Side-chain substitutions in a minibinder against ribosomal protein uL10

Exposed leucine, valine and methionine side chains bordered by charged residues pose a double problem for a binder: it must shield the nonpolar surface from water without leaving buried polar groups unpaired. The site considered here lay on large ribosomal subunit protein uL10 of Lactobacillus delbrueckii subsp. bulgaricus, and the binder was a 68-residue chain of two helices joined by a loop. All structures and effects were obtained by computation, and none was measured experimentally.

Target sequence: MSQAIIAAKAKFVEEFAEELKSAKSIVVINYLGLTVDQVTAFRAELRESNAKMKVVKNTYLRRAAAQAGLDDLAPVFVGPSAVIYTDDEDNVTAPARIAADYAKKFDVVEIKGGALEGQVATKEQVEELAAIPGREGLLSMLLSVLQAPVRNFAYVVKAVAESKEESAE

Starting binder: NKYFERWMKMGAEILKILMSYKGSAKTQKELFELIKDLKKAGKELEKGNFKEFERLMRKMRKIVKKLV

Modelled complex:
């Protein structure tokens, strides 16, 4: 029984470390003080963006981060911590953006730092990343910019077609 | 109107990159800056500020060339 528990905890740390190693972005937050309903909504929003949140004891966080080559992240693992991460290369900004949204809504949520594409990032760097829209947000923004003059629809279609021909297709 | 056509062509080039890029936070940041610059260039063109329009178009061209 004691050996089985020790093995299970070591297995968890190893598996979590592999998730952190393969993650495209990682954000560490202080989350203590959110209600159950707020945490449930937070997890649901993260899930829609192919991101996960794990609440893990800091001892295990430090061990998993070290195994993932993220030793410099260890200083942020002070106090109750949750880790938000994704391996979705199409929207590496989602963990930072959603965490920043919740930090604005709830004083108890604080971004403490993170890692971006295998490199440790400060709180300030994570917050800067949070301001960048994902692929769908960028598309919406671009189409909005073009919308008033896009009533000249034929020109836009022609310009795209010419770009494809220039690539020797 | 040649200014408007150049502006629309730049928008189409940015759209092509946006639809095809592989995930990178650096690339997303550069696309965000491009879209902001495109918006500003459109407003400067509307005002008749051709000097500022040309500066923005050159800035955007430099970034687009780097991403392609």
């Amino acid at each position: 029984m004691s050996q089985a528990i020790i093995a299970a905890k070591a297995k968890f740390v190893e598996e979590f470390a592999e998730e952190l190693k393969s993650a495209k972005s990682i954000v560490v937050i202080n989350y203590l003080g959110l209600t159950v309903d707020q945490v449930t909504a937070f997890r649901a929003e993260l899930r829609e963006s192919n991101a996960k949140m794990k609440v893990v004891k800091n001892t295990y966080l430090r061990r998993a981060a070290a195994q993932a080559g993220l030793d410099d992240l260890a200083p942020v693992f002070v106090g109750p911590s949750a880790v938000i991460y994704t391996d979705d290369e199409d929207n590496v900004t989602a963990p930072a953006r959603i965490a920043a949204d919740y930090a604005k809504k709830f004083d108890v949520v604080e971004i403490k730092g993170g890692a971006l594409e295998g490199q440790v990032a400060t709180k300030e760097q994570v917050e800067e990343l949070a301001a960048i829209p994902g692929r769908e947000g960028l598309l919406s923004m671009l189409l909005s910019v073009l919308q008033a003059p896009v009533r000249n629809f034929a020109y836009v279609v022609k310009a795209v077609a010419e770009s494809k021909e220039e690539s020797a297709e | 109107n040649k200014y408007f056509e150049r502006w629309m062509k730049m928008g189409a080039e940015i759209l092509k990159i946006l639809m095809s890029y592989k995930g990178s936070a650096k690339t997303q940041k550069e696309l965000f800056e491009l879209i902001k610059d495109l918006k500003k260039a459109g407003k400067e063109l509307e005002k008749g500020n051709f000097k500022e329009f040309e500066r923005l178009m050159r800035k955007m061209r430099k970034i687009v060339k780097k991403l392609v």

Residues numbered up to 68 belong to the binder, and higher numbers to the target. Each round was built on, and compared with, the best design so far, called the reference.

Round 1 combined F4M, E5L, W7H and A12S in the first helix. F4 had rested on target P149 and W7 on V145, L146 and P149, while A12 grazed A159 and E5 had no lasting contact. Predicted affinity was essentially unchanged, and the starting design remained the reference. M4 and H7 touched the target only lightly, and L5 and S12 had no steady partners, suggesting that close packing at this end contributed little.

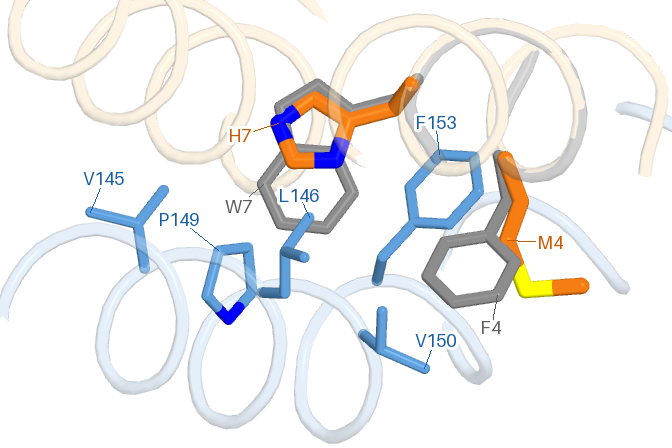
W7H and F4M near target V145, L146 and P149, with the old binder overlaid on the new pose, old side chains gray, new ones orange and target residues blue. In every panel, a dashed line is a polar contact in that particular model; the text counts only contacts that most of the models share.

Round 2 introduced E5F, S24N, L31Y and F32L. In the second helix, F32 had covered target I132, P133, L138 and M141, and L31 had brushed L138; loop residue S24 skimmed V92 and E117. Predicted affinity fell sharply. L32 kept the same neighbours and Y31 settled against L138, but hydrogen bonds from L18, A25 and Q28 disappeared. Repacking around L138 may have misaligned these polar contacts.

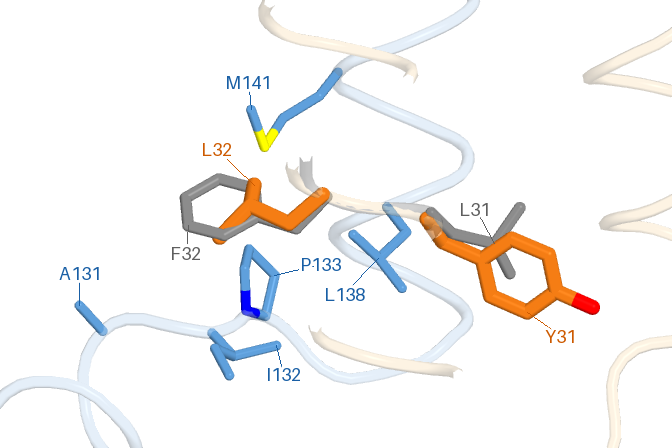
F32L and L31Y beside target I132, P133, L138 and M141, with the old binder overlaid on the new pose.

Round 3 paired F32I, at that same patch, with G11M, where glycine had only approached target L142 and L146. Predicted affinity was much lower. M11 reached L142, V145 and L146, but I32 lost I132 and M141, the binder shifted, and the A25 and Q28 hydrogen bonds broke. Either added bulk at position 11 or removal of the ring could have been responsible.

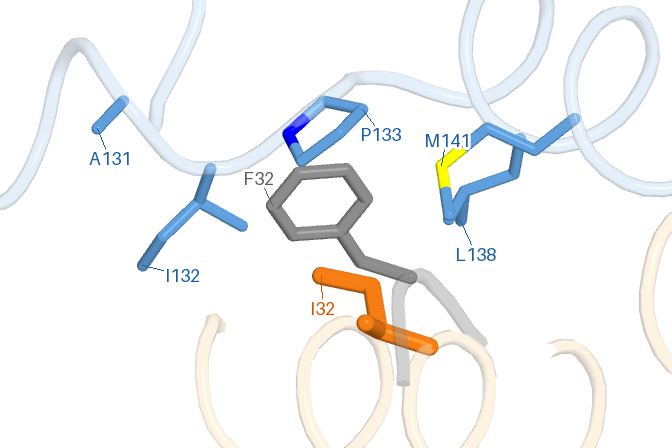
F32I with target I132, P133, L138 and M141.

Round 4 tested E5D and M8F in the first helix, where M8 had lain against target Y155 and E5 had no partner. Predicted affinity held about level, and neither substitution was retained. F8 leaned on L146 instead, apparently trading one nonpolar contact for another of similar value.

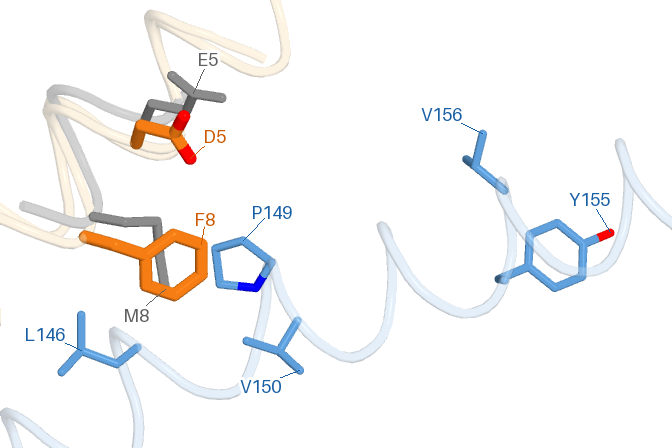
M8F and E5D with target L146, P149 and Y155.

Round 5 placed A25I and Q28M at the start of the second helix. The A25 backbone had hydrogen-bonded to target E117, and Q28 to the backbone of P133. The pair was predicted to boost binding and became the reference. I25 kept the backbone bond while nestling among V92, L116, E117 and L129, and M28 exchanged its predecessor's bond for packing against V92, T93 and G134. Farther along, E46 engaged N152. The added nonpolar burial probably outweighed the lost bond, although neither substitution was tested alone.

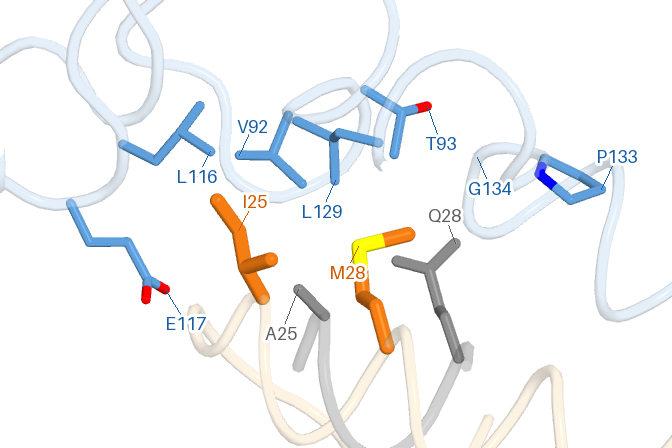
A25I and Q28M among target V92, T93, L116, E117 and L129.

Round 6 made K29L, F32L, K36R and L38I along the second helix. K29 had formed a salt bridge with target E128 and touched I132, next to the F32 patch; K36 had grazed M141, and L38 had met V145. Predicted affinity fell. The salt bridge was gone, L32 held only L138 and M141, R36 had no steady partner, and I38 made only glancing contacts. Several small losses probably added up.

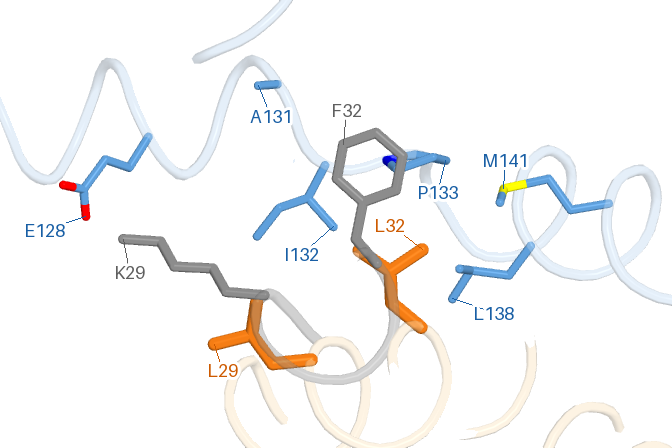
F32L and K29L near target E128, I132, P133, L138 and M141.

Round 7 joined Y21R in the loop with M28Y. Y21 had lain against target R135 and bonded to it through the backbone, while M28 had contacted V92, T93 and G134. Predicted affinity rose, and both substitutions were carried forward. Y28 fitted among D90, V92, R135 and L138 and hydrogen-bonded to the E89 backbone. R21 kept only the backbone bond, L31 closed onto L138, and the K29 salt bridge lapsed. Tyrosine plausibly suited this partly polar site by offering both a ring and a hydroxyl, though R21 may have contributed.

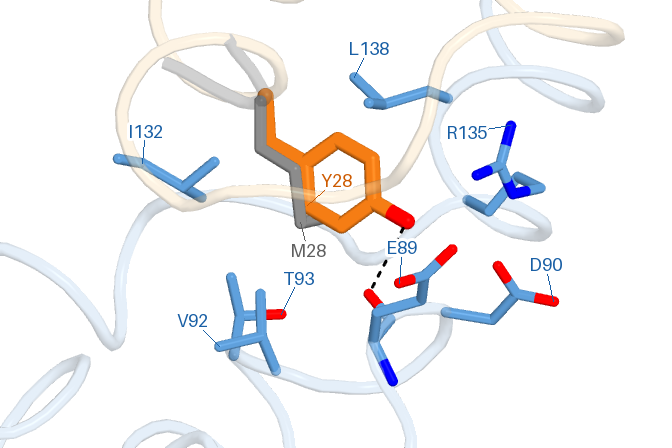
M28Y with target E89, D90, V92, R135 and L138.

Round 8 comprised L18M, M19V, S24P and Y28F. L18 had touched target R135, L138 and L139, with a backbone bond to R135; M19 had met L139, S24 had skimmed V92 and E117, and Y28 had bonded to E89. These substitutions were predicted to diminish binding greatly. The binder moved, M18 lost steady contact, and V19 and P24 lay against E89. F28, lacking a hydroxyl, could not keep the E89 bond. Weakening both sides of the loop together was a likely cause.

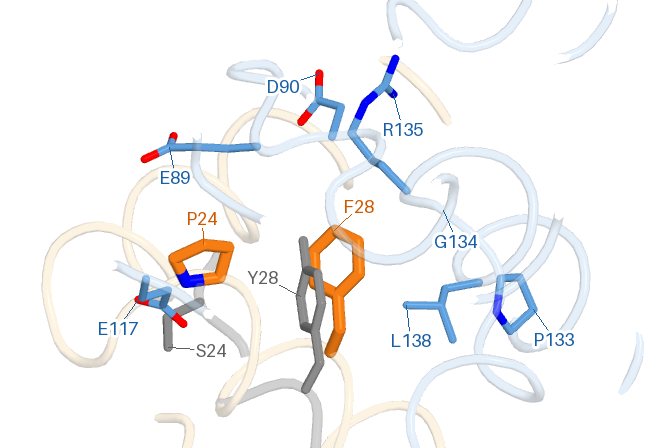
Y28F and S24P near target E89, D90, E117 and R135.

In round 9, K29L and K39E replaced lysines that had rested on target I132 and V145, respectively. Predicted affinity was lower. Both contacts survived, but R21 lost its bond to R135, K22 left E89, and Y28 left D90. Local packing did not explain the result; removing positive charge near acidic E128 might have mattered.

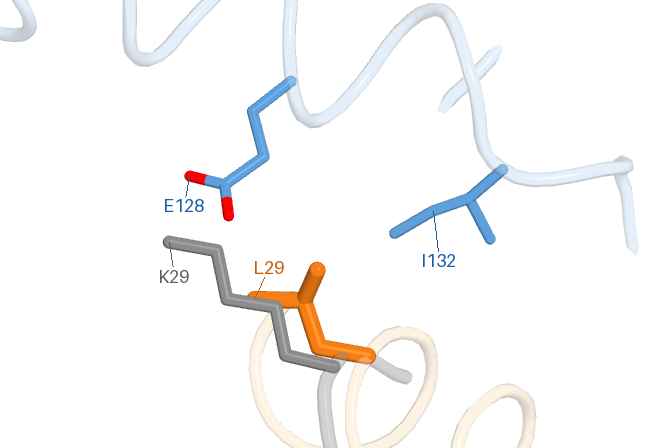
K29L beside target E128 and I132.

Round 10 brought together F4V, I14W, K22H and E46I. F4 had contacted target P149 and F153, I14 had met L142, K22 had lain against E89, and E46 had hydrogen-bonded to N152. Predicted affinity fell. V4 and I46 reached V156 and W14 stayed on L142, but H22 loosened from E89, and the bonds to N152 and from R21 to R135 vanished. The new nonpolar contacts apparently did not repay these losses.

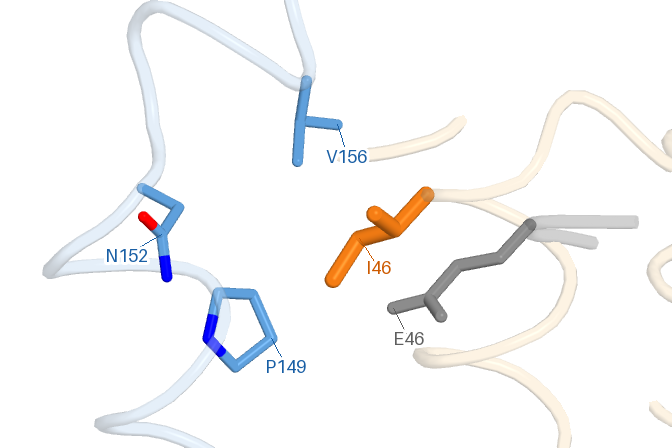
E46I with target P149, N152 and V156.

Round 11 examined K29R and F32Y, whose original residues shared target I132, with F32 also covering P133, L138 and M141. Predicted affinity scarcely moved, so the reference stood. Y32 preserved the ring's contacts, and R29 formed a salt bridge with E128. The patch seemed to accept another aromatic residue, while the ion pair, perhaps offset by the cost of displacing water, brought no evident net gain.

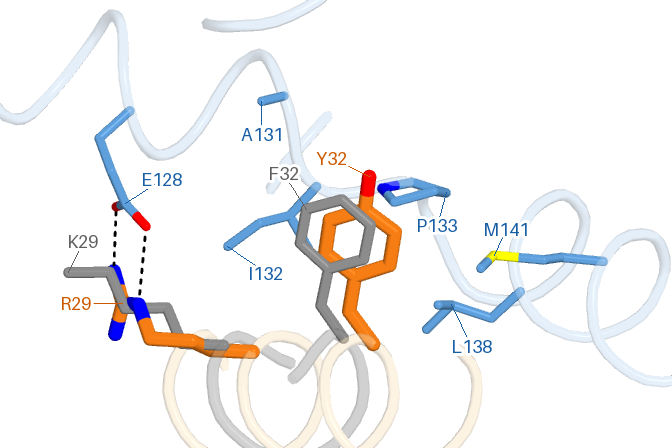
F32Y and K29R near target E128, I132, P133, L138 and M141.

Round 12 combined W7I and I25Y. W7 had spanned target V145, L146 and P149, and I25 had sat among V92, L116, E117 and L129. Predicted affinity fell steeply. I7 retained only P149. Y25 gained a hydrogen bond to E128, but neither it nor Y28 now packed against V92. Because W7 had been replaced without net cost in round 1, a poor fit of tyrosine at position 25 seemed the likelier cause.

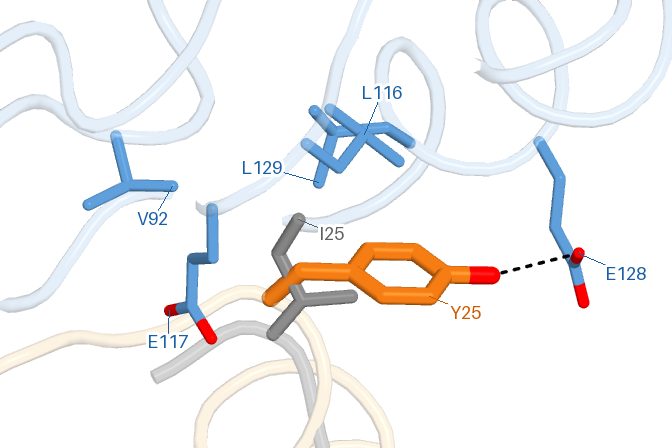
I25Y among target V92, L116, E117, E128 and L129.

Round 13 introduced G23T, I25L, I35W and K39M. G23 had grazed target E89 and R135, I25 had occupied its site beside V92, I35 had covered L138, M141 and L142, and K39 had met V145. Predicted affinity was far lower. T23 bonded to R135, W35 bonded to the M141 backbone, and M39 kept V145. However, L25 missed V92, and Y28 traded its E89 bond for bonds to the P133 and G134 backbones. The new bonds may have come at the expense of shape complementarity.

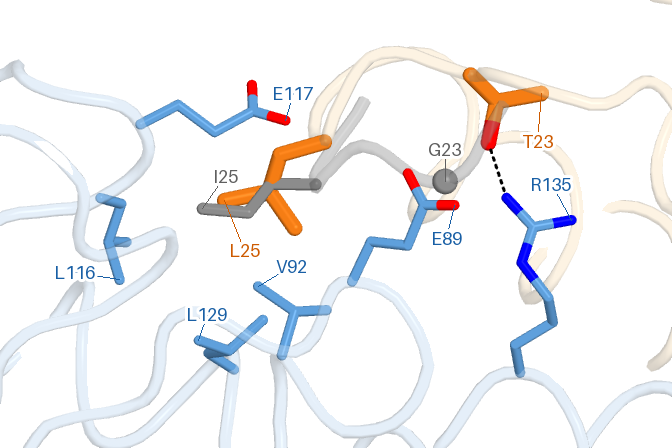
I25L and G23T with target E89, V92, L116, L129 and R135.

Round 14 made M8K, S24T, F32H and L45I. Only F32 had been closely engaged, on target I132, P133, L138 and M141; M8 had brushed L146, S24 had skimmed V92 and E117, and L45 had no partner. Predicted affinity was higher, and this design became the reference. H32 kept the whole patch and K29 regained its salt bridge with E128, whereas K8, T24 and I45 made little or no contact. A flat but more polar ring may have suited the site, but the contacts did not single out one cause.

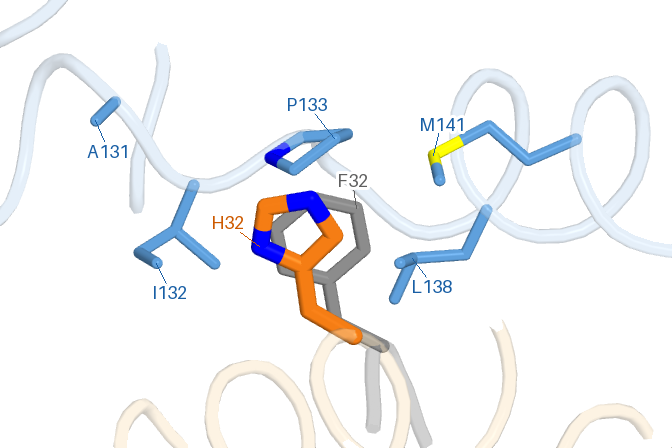
F32H against target I132, P133, L138 and M141.

Round 15 paired L18V with I25Y. L18 had covered target L138 and L139, and I25 had contacted V92, L116, E117 and L129. The pair was predicted to diminish binding markedly. The shorter V18 lost L138, Y25 lost V92 and E117, and the binder shifted, giving up backbone bonds from R21 to R135 and G23 to E89. Tyrosine again appeared too bulky, although shortening residue 18 could have added to the loss.

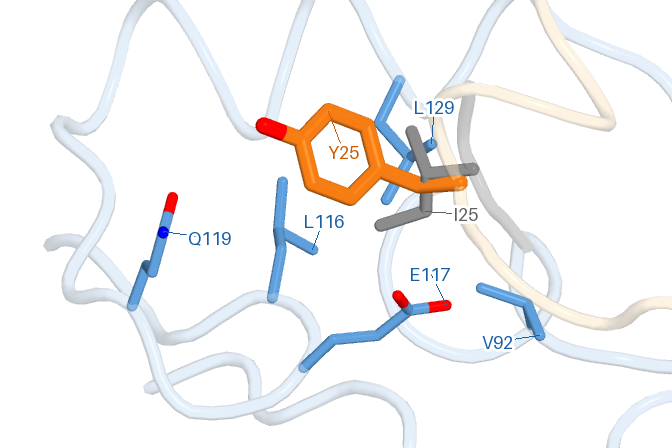
I25Y near target V92, L116, E117 and L129.

Round 16 tested N1S, Y28M, L34A and E46M. Of the original residues, only Y28 had steady contacts, bonding to the target E89 backbone and touching V92, R135 and L138. Predicted affinity fell. M28 lay against G134, R135 and L138 without that bond, and G23 also released E89, while M46 reached F153 and V156. The result mirrored round 7, supporting a preference for tyrosine at position 28.

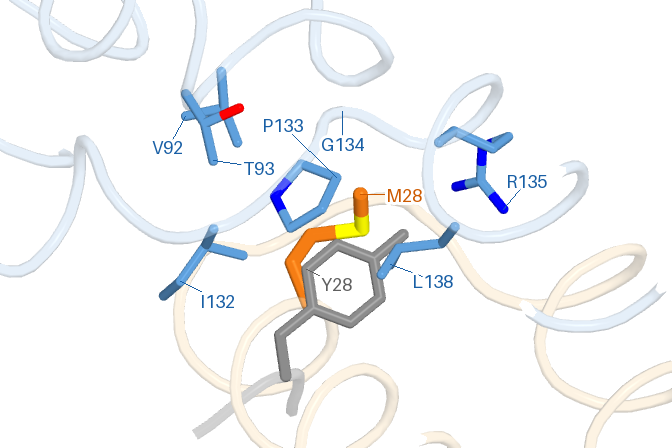
Y28M with target V92, G134, R135 and L138.

Round 17 comprised L15M, R21F, L31F and K36N. L15 had rested on target L142 and L31 on L138, while the R21 backbone bonded to R135 and K36 grazed M141. Predicted affinity was lower. M15 added L143 and F21 leaned on R135, but F31 only skimmed L138 and G23 lost its E89 bond. The larger residue at position 31 may have fitted poorly, though the mixed contact changes left the cause uncertain.

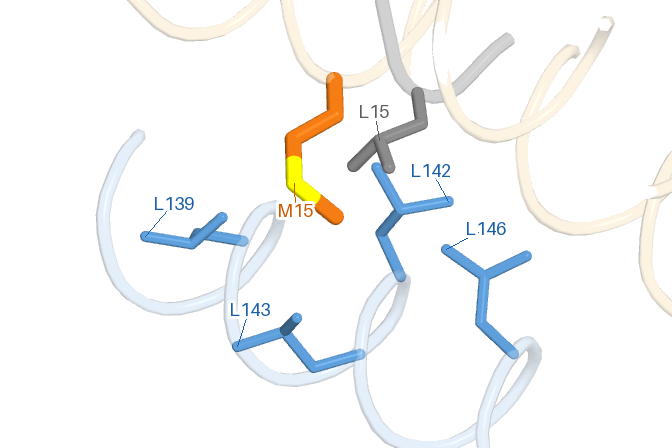
L15M beside target L139, L142, L143 and L146.

The best design overall was the round 14 reference, which carried M8K, Y21R, S24T, A25I, Q28Y, F32H and L45I. Its predicted affinity was far higher than that of the starting binder, and its interface was modelled with confidence.

Final binder: NKYFERWKKMGAEILKILMSRKGTIKTYKELHELIKDLKKAGKEIEKGNFKEFERLMRKMRKIVKKLV

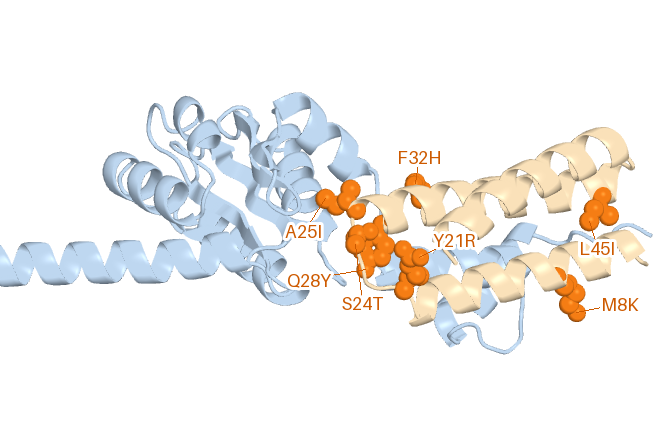
The final complex, with the target pale blue, the binder pale orange and side chains that differ from the start shown as orange spheres.

Taken together, the predictions favored an interface centred on the binder's loop and the adjoining helical turns, although every preference was inferred from grouped substitutions. Position 25 did best with isoleucine, which spanned target V92, L116 and L129. Position 28 favored tyrosine, combining packing with a hydrogen bond to the E89 backbone. Position 32 favored a flat ring over I132, P133, L138 and M141, with histidine in the best design and phenylalanine or tyrosine tolerated, and position 29 favored a positive charge near E128. Nonpolar I14, L15, L18, M19, L31, I35 and L38 covered the target helix from L138 to V145, while backbone bonds from residues 18, 21, 23 and 25 engaged R135, E89 and E117.

Predicted affinity was lower in designs with leucine or isoleucine at position 32, tyrosine or leucine at 25, leucine at 29, a replacement for L18 or Y28, or added bulk at 11, 14, 31 or 35. Positions 5, 8 and 12 appeared permissive. Overall, the predictions favored side chains that preserved the fit around the loop over larger ones that merely added contacts.